# Shaping a minibinder against a Micromonospora DUF4397 protein

The target is a DUF4397 domain-containing protein from Micromonospora. Its binding site combines aromatic and aliphatic side chains with a glycine- and leucine-containing loop and a cluster of basic residues.

Target sequence: MPTITVRRALDAGGLLRRIKVEIDGQVVARLKRGAVQSVDVAPGRHKVRAHLDWQSSAPVEVYLAGTETIALEAAIAERSMASTATFLRPESGLDLQVV

The 79-residue minibinder meets this site with two helices.

Starting binder sequence: NEFYENLKKSIIQQIWYYAEVVYRKVKDYYYKNIKPALGKELSKEEDLNIIDEIIEKIQKAIIPIVAAILLAVEALEAQ

All structures and effects described here are computed predictions, untested by experiment. Mutations are always in the binder, and each mutant is compared with the parent sequence, meaning the best design up to that point.

## Helix 2 and the aromatic patch

D52W/I63E changes Asp52, which forms salt bridges with target Lys20 and Arg30, and Ile63, which rests against target Trp54 and Phe87. Predicted engagement of the target wanes sharply. The mutant cannot be placed reliably, so its contacts are unknown. Losing an acid beside basic residues could be costly, as could putting a carboxylate against aromatic rings, but the two effects cannot be separated.

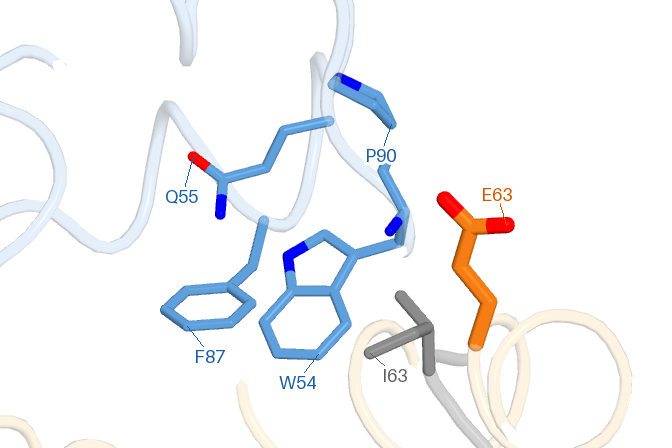
I63E beside target Trp54, Phe87 and Pro90, with the old side chain in gray, the new one in orange and target residues in blue. Dashes in these pictures mark polar contacts in a single prediction; the text goes by what most predictions agree on, which may be fewer bonds.

A67L/L71V enlarges Ala67, which only grazes target Phe87 and Leu88, and shortens Leu71, which leans on that same leucine. The binder may well hold the target just as before, according to the model. Leu67 reaches both target residues, while Val71 loses contact, so gain and loss may cancel. Elsewhere, binder Tyr23 picks up target Leu16, and binder Glu74 loses its hydrogen bond to target Thr84.

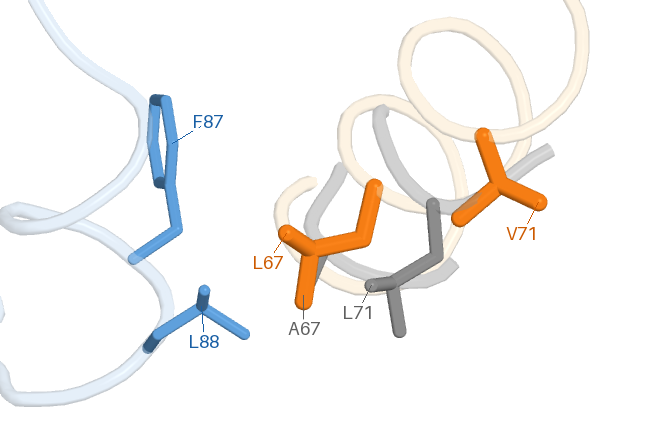
A67L/L71V beside target Phe87 and Leu88.

## The edges of the interface

R24K replaces an arginine that just brushes target Leu16. The variant is predicted to preserve affinity. Lys24 makes no lasting contact, and the arginine probably has little to lose here.

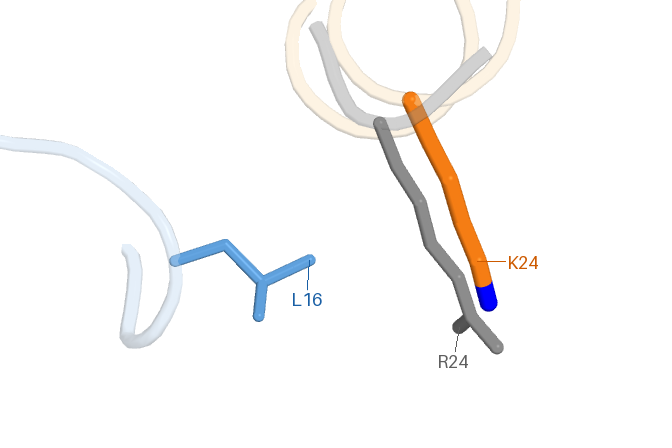
R24K near target Leu16.

E74K reverses the charge of Glu74, the hydrogen-bond partner of target Thr84. In the model, this makes for an essentially unchanged binder. Lys74 finds no steady partner, suggesting that the bond is worth little, as is common where water can substitute.

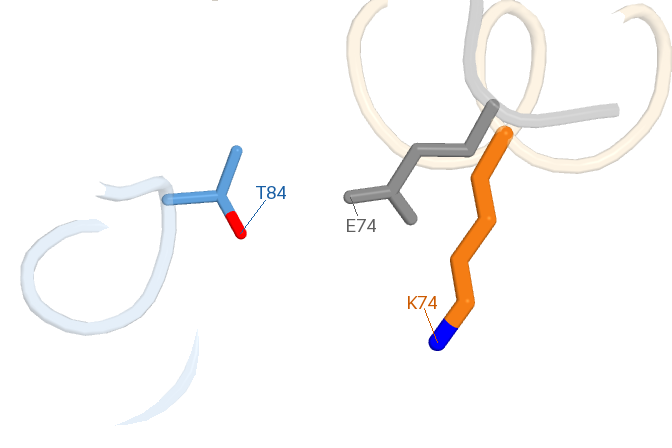
E74K near target Thr84.

N49D turns Asn49, which hydrogen-bonds to target Arg30, into an acid. Computed engagement stays about level. Asp49 forms a salt bridge with the same arginine, but the cost of stripping water from a charge may offset the attraction.

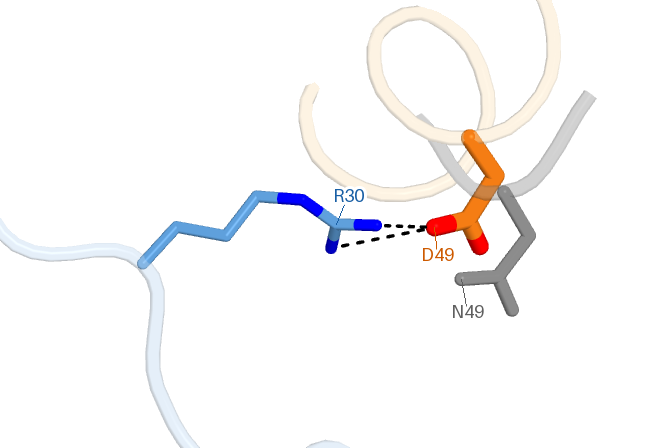
N49D beside target Arg30.

V21L enlarges Val21, a helix 1 residue with no regular target contact. The binder is expected to bind much as before. Leu21 also stays clear of the target, which likely explains the indifference.

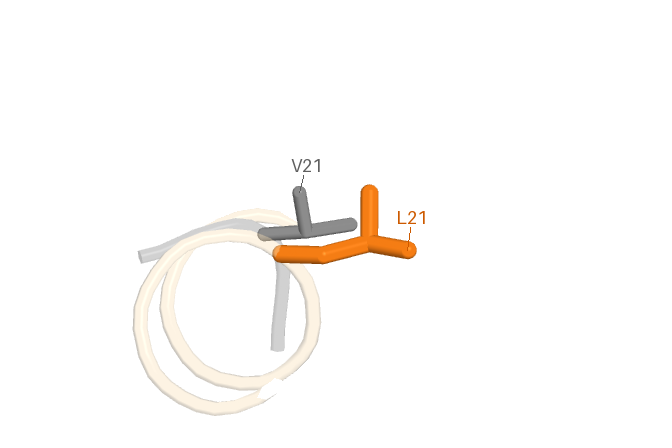
V21L, with no target residue close enough to draw.

E74D keeps the charge of Glu74 but shortens its reach toward target Thr84. The prediction classes it as affinity-preserving. Asp74 loses the hydrogen bond, a further sign that this bond is dispensable.

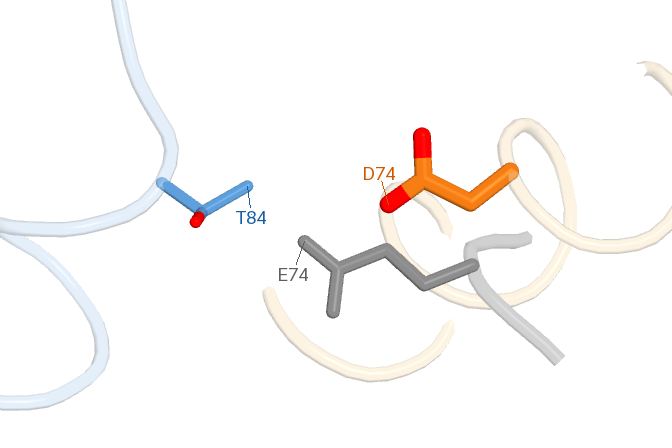
E74D near target Thr84.

E45D shortens Glu45, which forms a salt bridge with target Arg30. The result is a binder of similar predicted strength. Asp45 hardly reaches the arginine, whose pairing with binder Asn49 and Asp52 may suffice.

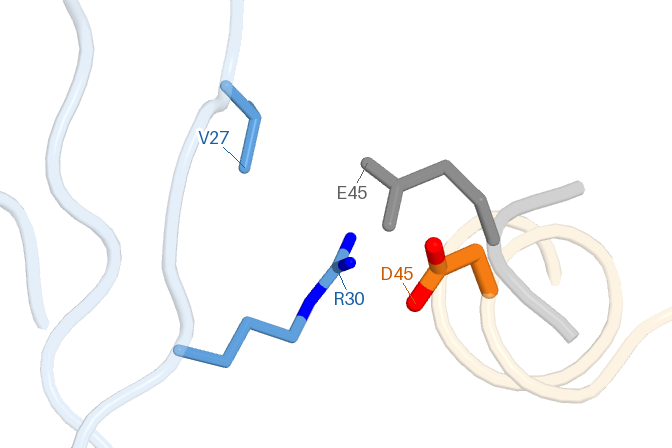
E45D with target Val27 and Arg30.

## Helix 1, the loop and the hydrophobic pocket

E20S trims Glu20, which hydrogen-bonds to the backbone of target Leu16 and lies against target Arg17. Modelled engagement persists almost unchanged. Ser20 has no stable contact with the loop, so this parent sequence apparently manages without those interactions.

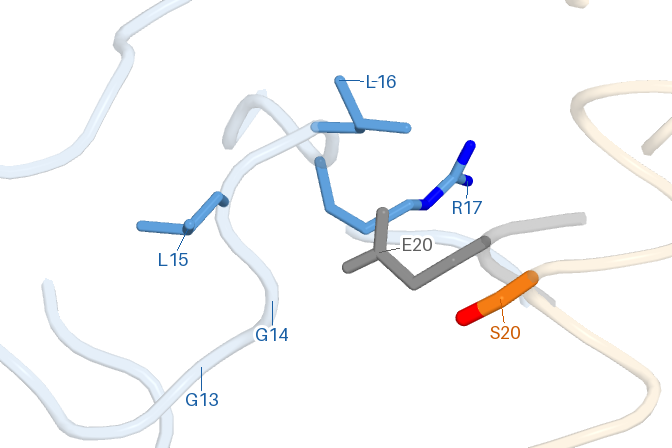
E20S beside the target loop from Gly13 to Arg17.

E20N/D52Q swaps two acids for amides: Glu20 at that loop, and Asp52, the partner of target Lys20 and Arg30. The binder is predicted to bind less avidly. No dependable arrangement of the complex emerges. Since position 20 tolerates serine, suspicion falls on the lost charge at 52, though neither mutation is tested alone.

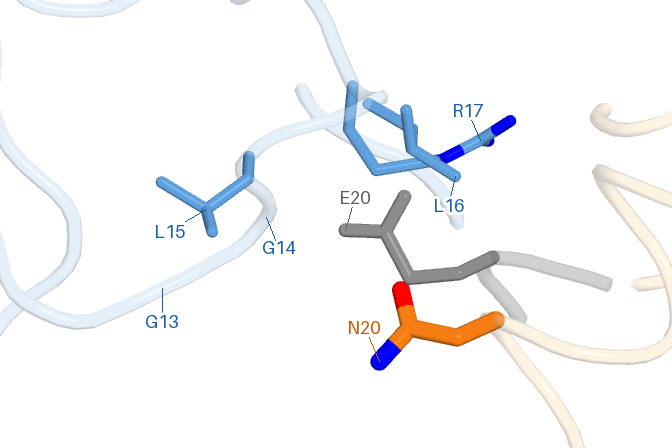
E20N alongside target residues Gly13 through Arg17.

F3G/E20D removes the ring of Phe3, which has no steady target contact, and shortens the loop-binding Glu20. The variant is modelled as affinity-preserving. Gly3 remains off the target, and Asp20 touches target Leu16 without the backbone hydrogen bond, which again seems optional.

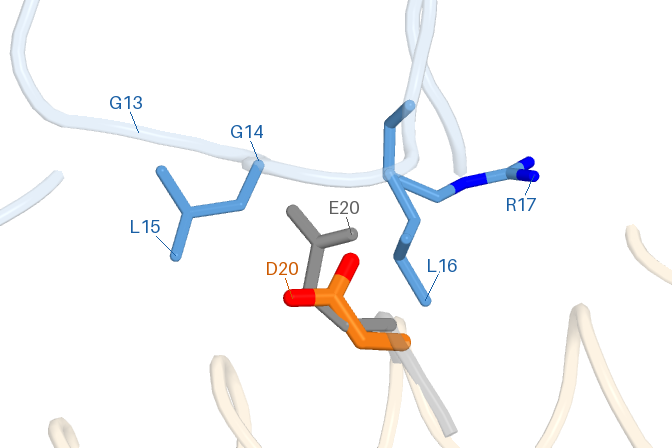
E20D with target Leu16 and its loop neighbors.

W16Q/I63L alters Trp16, which nestles among target Trp54, Gln55, Ile76, Ser80 and Met81 and hydrogen-bonds to the Ser80 backbone. It also reshapes Ile63, beside target Trp54 and Phe87. The pair makes for a worse predicted binder, with no trustworthy placement on the target. Glutamine cannot fill the space of an indole ring, making it the likelier cause, although Leu63 may contribute.

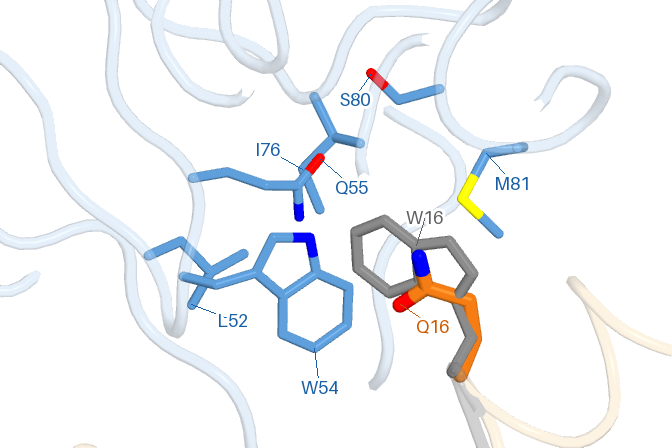
W16Q among target Leu52, Trp54, Gln55, Ile76, Ser80 and Met81.

## Around target Trp54 and Phe87

The parent sequence is still the starting design. I63R puts a long, positively charged side chain where Ile63 meets target Trp54 and Phe87. Predicted engagement intensifies, and I63R is carried forward. Arg63 keeps both aromatic contacts, reaches target Pro90 and hydrogen-bonds to the backbone of target Phe87. Arginine plausibly suits this spot because it can lie along aromatic rings while donating hydrogen bonds from its tip, a combination that glutamate and leucine lack.

Other contacts shift too. Binder Glu45 and Asn49 engage target Arg18, and binder Asp52 pairs with target Arg17. Meanwhile, binder Ile15, Trp16 and Leu48 lose touch with target Trp54, Ile76 and Arg30, respectively.

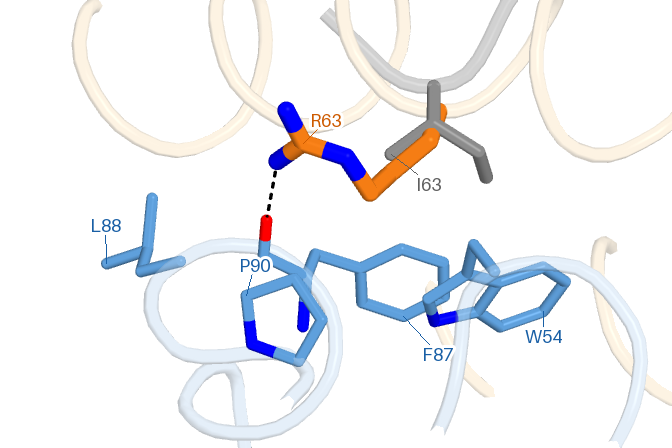
I63R among target Trp54, Phe87, Leu88 and Pro90.

I15Y introduces a ring at Ile15, which now touches only target Phe87. The binder is predicted to bind far more avidly, and I15Y joins the parent sequence. Tyr15 contacts both target Trp54 and Phe87, probably because its broad ring spans a space that isoleucine leaves partly empty. Along helix 1, Ile12, Trp16 and Glu20 gain contact with target Met81, Ile76 and Gly14, respectively, suggesting a better-seated helix. The salt bridge from binder Asp52 to target Arg17 is lost.

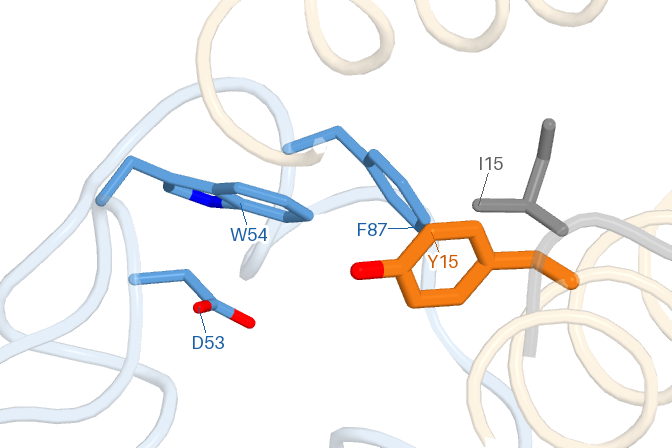
I15Y beside target Asp53, Trp54 and Phe87.

Q59N/A67L shortens Gln59, which lies against target Asp53 and Trp54, and enlarges Ala67, at the fringe of target Phe87 and Leu88. The variant is computed to enhance affinity, and both mutations are kept. Asn59 gives up the tryptophan contact but hydrogen-bonds to target Asp53, while Leu67 settles against target Phe87 and Leu88. Either the polar fit or the added hydrophobic burial could help. The earlier A67L mutant also carries L71V and has a different parent, so it cannot settle the credit.

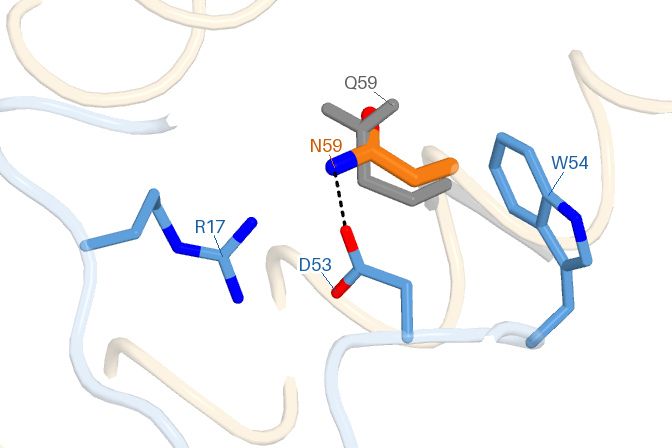
Q59N with target Arg17, Asp53 and Trp54.

## The basic cluster and adjoining loop

R24L replaces Arg24, which in this parent sequence rests on target Leu16. It makes for a binder of about the same predicted affinity. Leu24 keeps the contact, suggesting that arginine's hydrocarbon stem already serves as well as leucine.

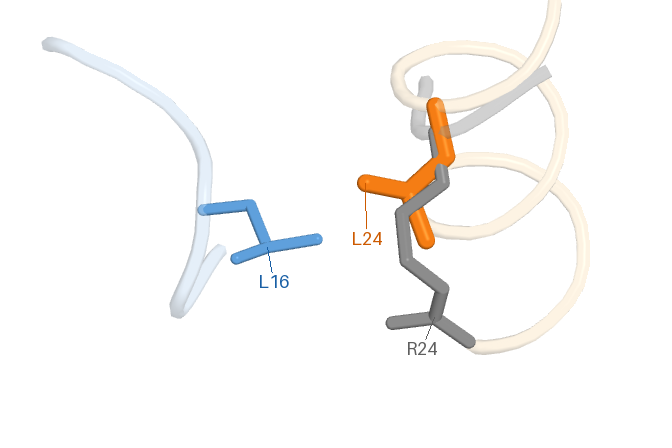
R24L beside target Leu16.

K9L/N49D changes Lys9, which touches target Ala82, and Asn49, now hydrogen-bonded to target Arg18 and Arg30. Modelled engagement holds steady. Leu9 retains the alanine contact, and Asp49 forms salt bridges with both arginines, while binder Glu53 loses its bridge to target Lys20. Extra charge at position 49 again brings no evident net benefit.

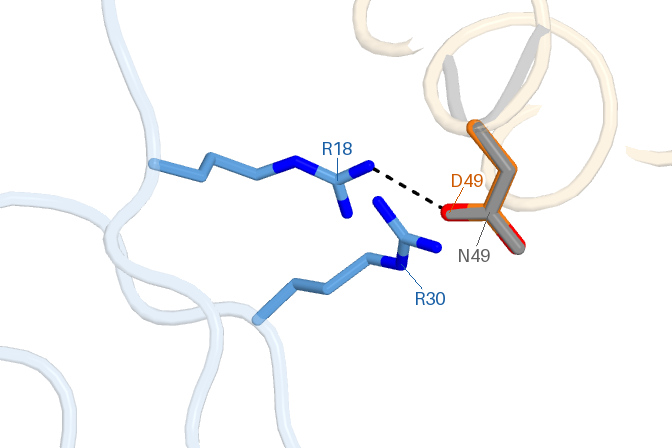
N49D with target Arg18 and Arg30.

Y23M/E56N replaces Tyr23, which lies over target Leu16 and Arg17, and Glu56, which pairs with target Lys20 and touches target Asp53. The model suggests that the binder may well bind as before. Met23 keeps only the arginine contact, and Asn56 exchanges the salt bridge for a hydrogen bond to the backbone of target Trp54. Binder Tyr15 also gains a hydrogen bond to that tryptophan, so gains there may balance losses along the loop.

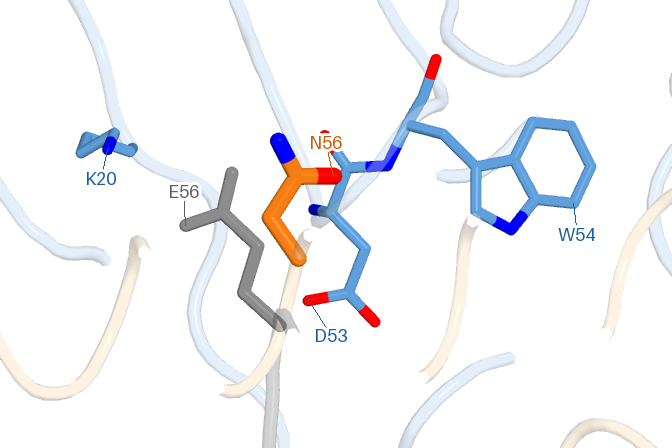
E56N with target Lys20, Asp53 and Trp54.

E20H/D52S changes Glu20, now fitted against target Gly14, Leu15 and Leu16 with hydrogen bonds to the leucines' backbone, and Asp52, now bridging target Arg18 and Arg30. The variant is predicted to lower affinity greatly. His20 keeps only a contact with target Leu16, Ser52 scarcely reaches target Arg30, and binder Asn49 loses its hydrogen bond to target Arg18. Every mutant lacking Asp52 fares worse, which points to that acid, though each has a second mutation and histidine may itself fit the loop poorly.

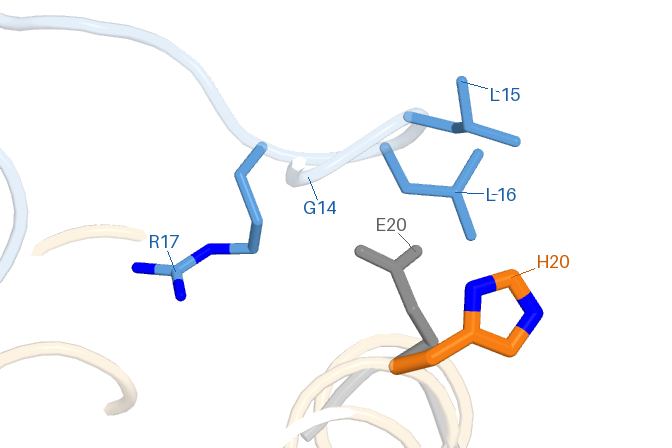
E20H beside target Gly14, Leu15, Leu16 and Arg17.

## The interface as a whole

The best design of the series is I15Y/Q59N/I63R/A67L. It is predicted to bind far better than the starting design, and its interface is modelled with confidence.

Final binder sequence: NEFYENLKKSIIQQYWYYAEVVYRKVKDYYYKNIKPALGKELSKEEDLNIIDEIIEKINKAIRPIVLAILLAVEALEAQ

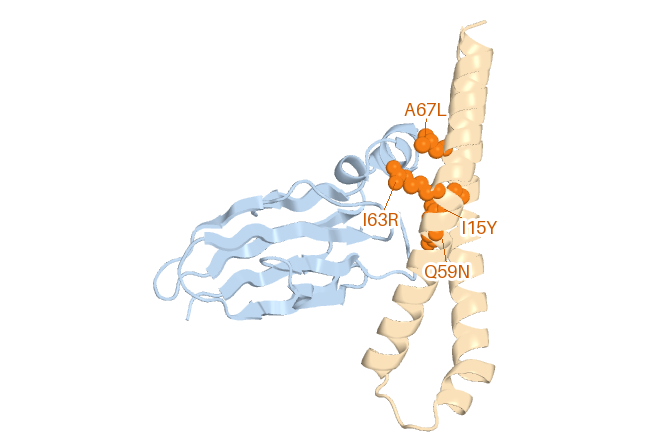
The final complex, with the target in pale blue, the binder in pale orange and side chains that differ from the start as orange spheres.

Above all, the predictions favor a binder that covers target Trp54 and Phe87. The clearest evidence supports an aromatic tyrosine at binder position 15 and an arginine at 63, which offers both a long packing surface and a hydrogen bond to the target backbone. A short amide at 59 and a leucine at 67 are favored as a pair. Binder Ile12, Val66 and Leu70 complete the hydrophobic surround of target Phe87, although none is varied here.

On the less direct evidence of double mutants, the predictions also favor keeping the bulky Trp16 in its pocket and the acidic Asp52 facing the target's basic cluster. Binder positions 9, 20, 23, 24, 45, 49, 56 and 74 each accept at least one substitution with little predicted effect, and extra salt bridges from position 49 offer no clear gain. The changes to avoid are neutralizing position 52, shrinking position 16 and, probably, placing an acid at 63 against the target's aromatic rings.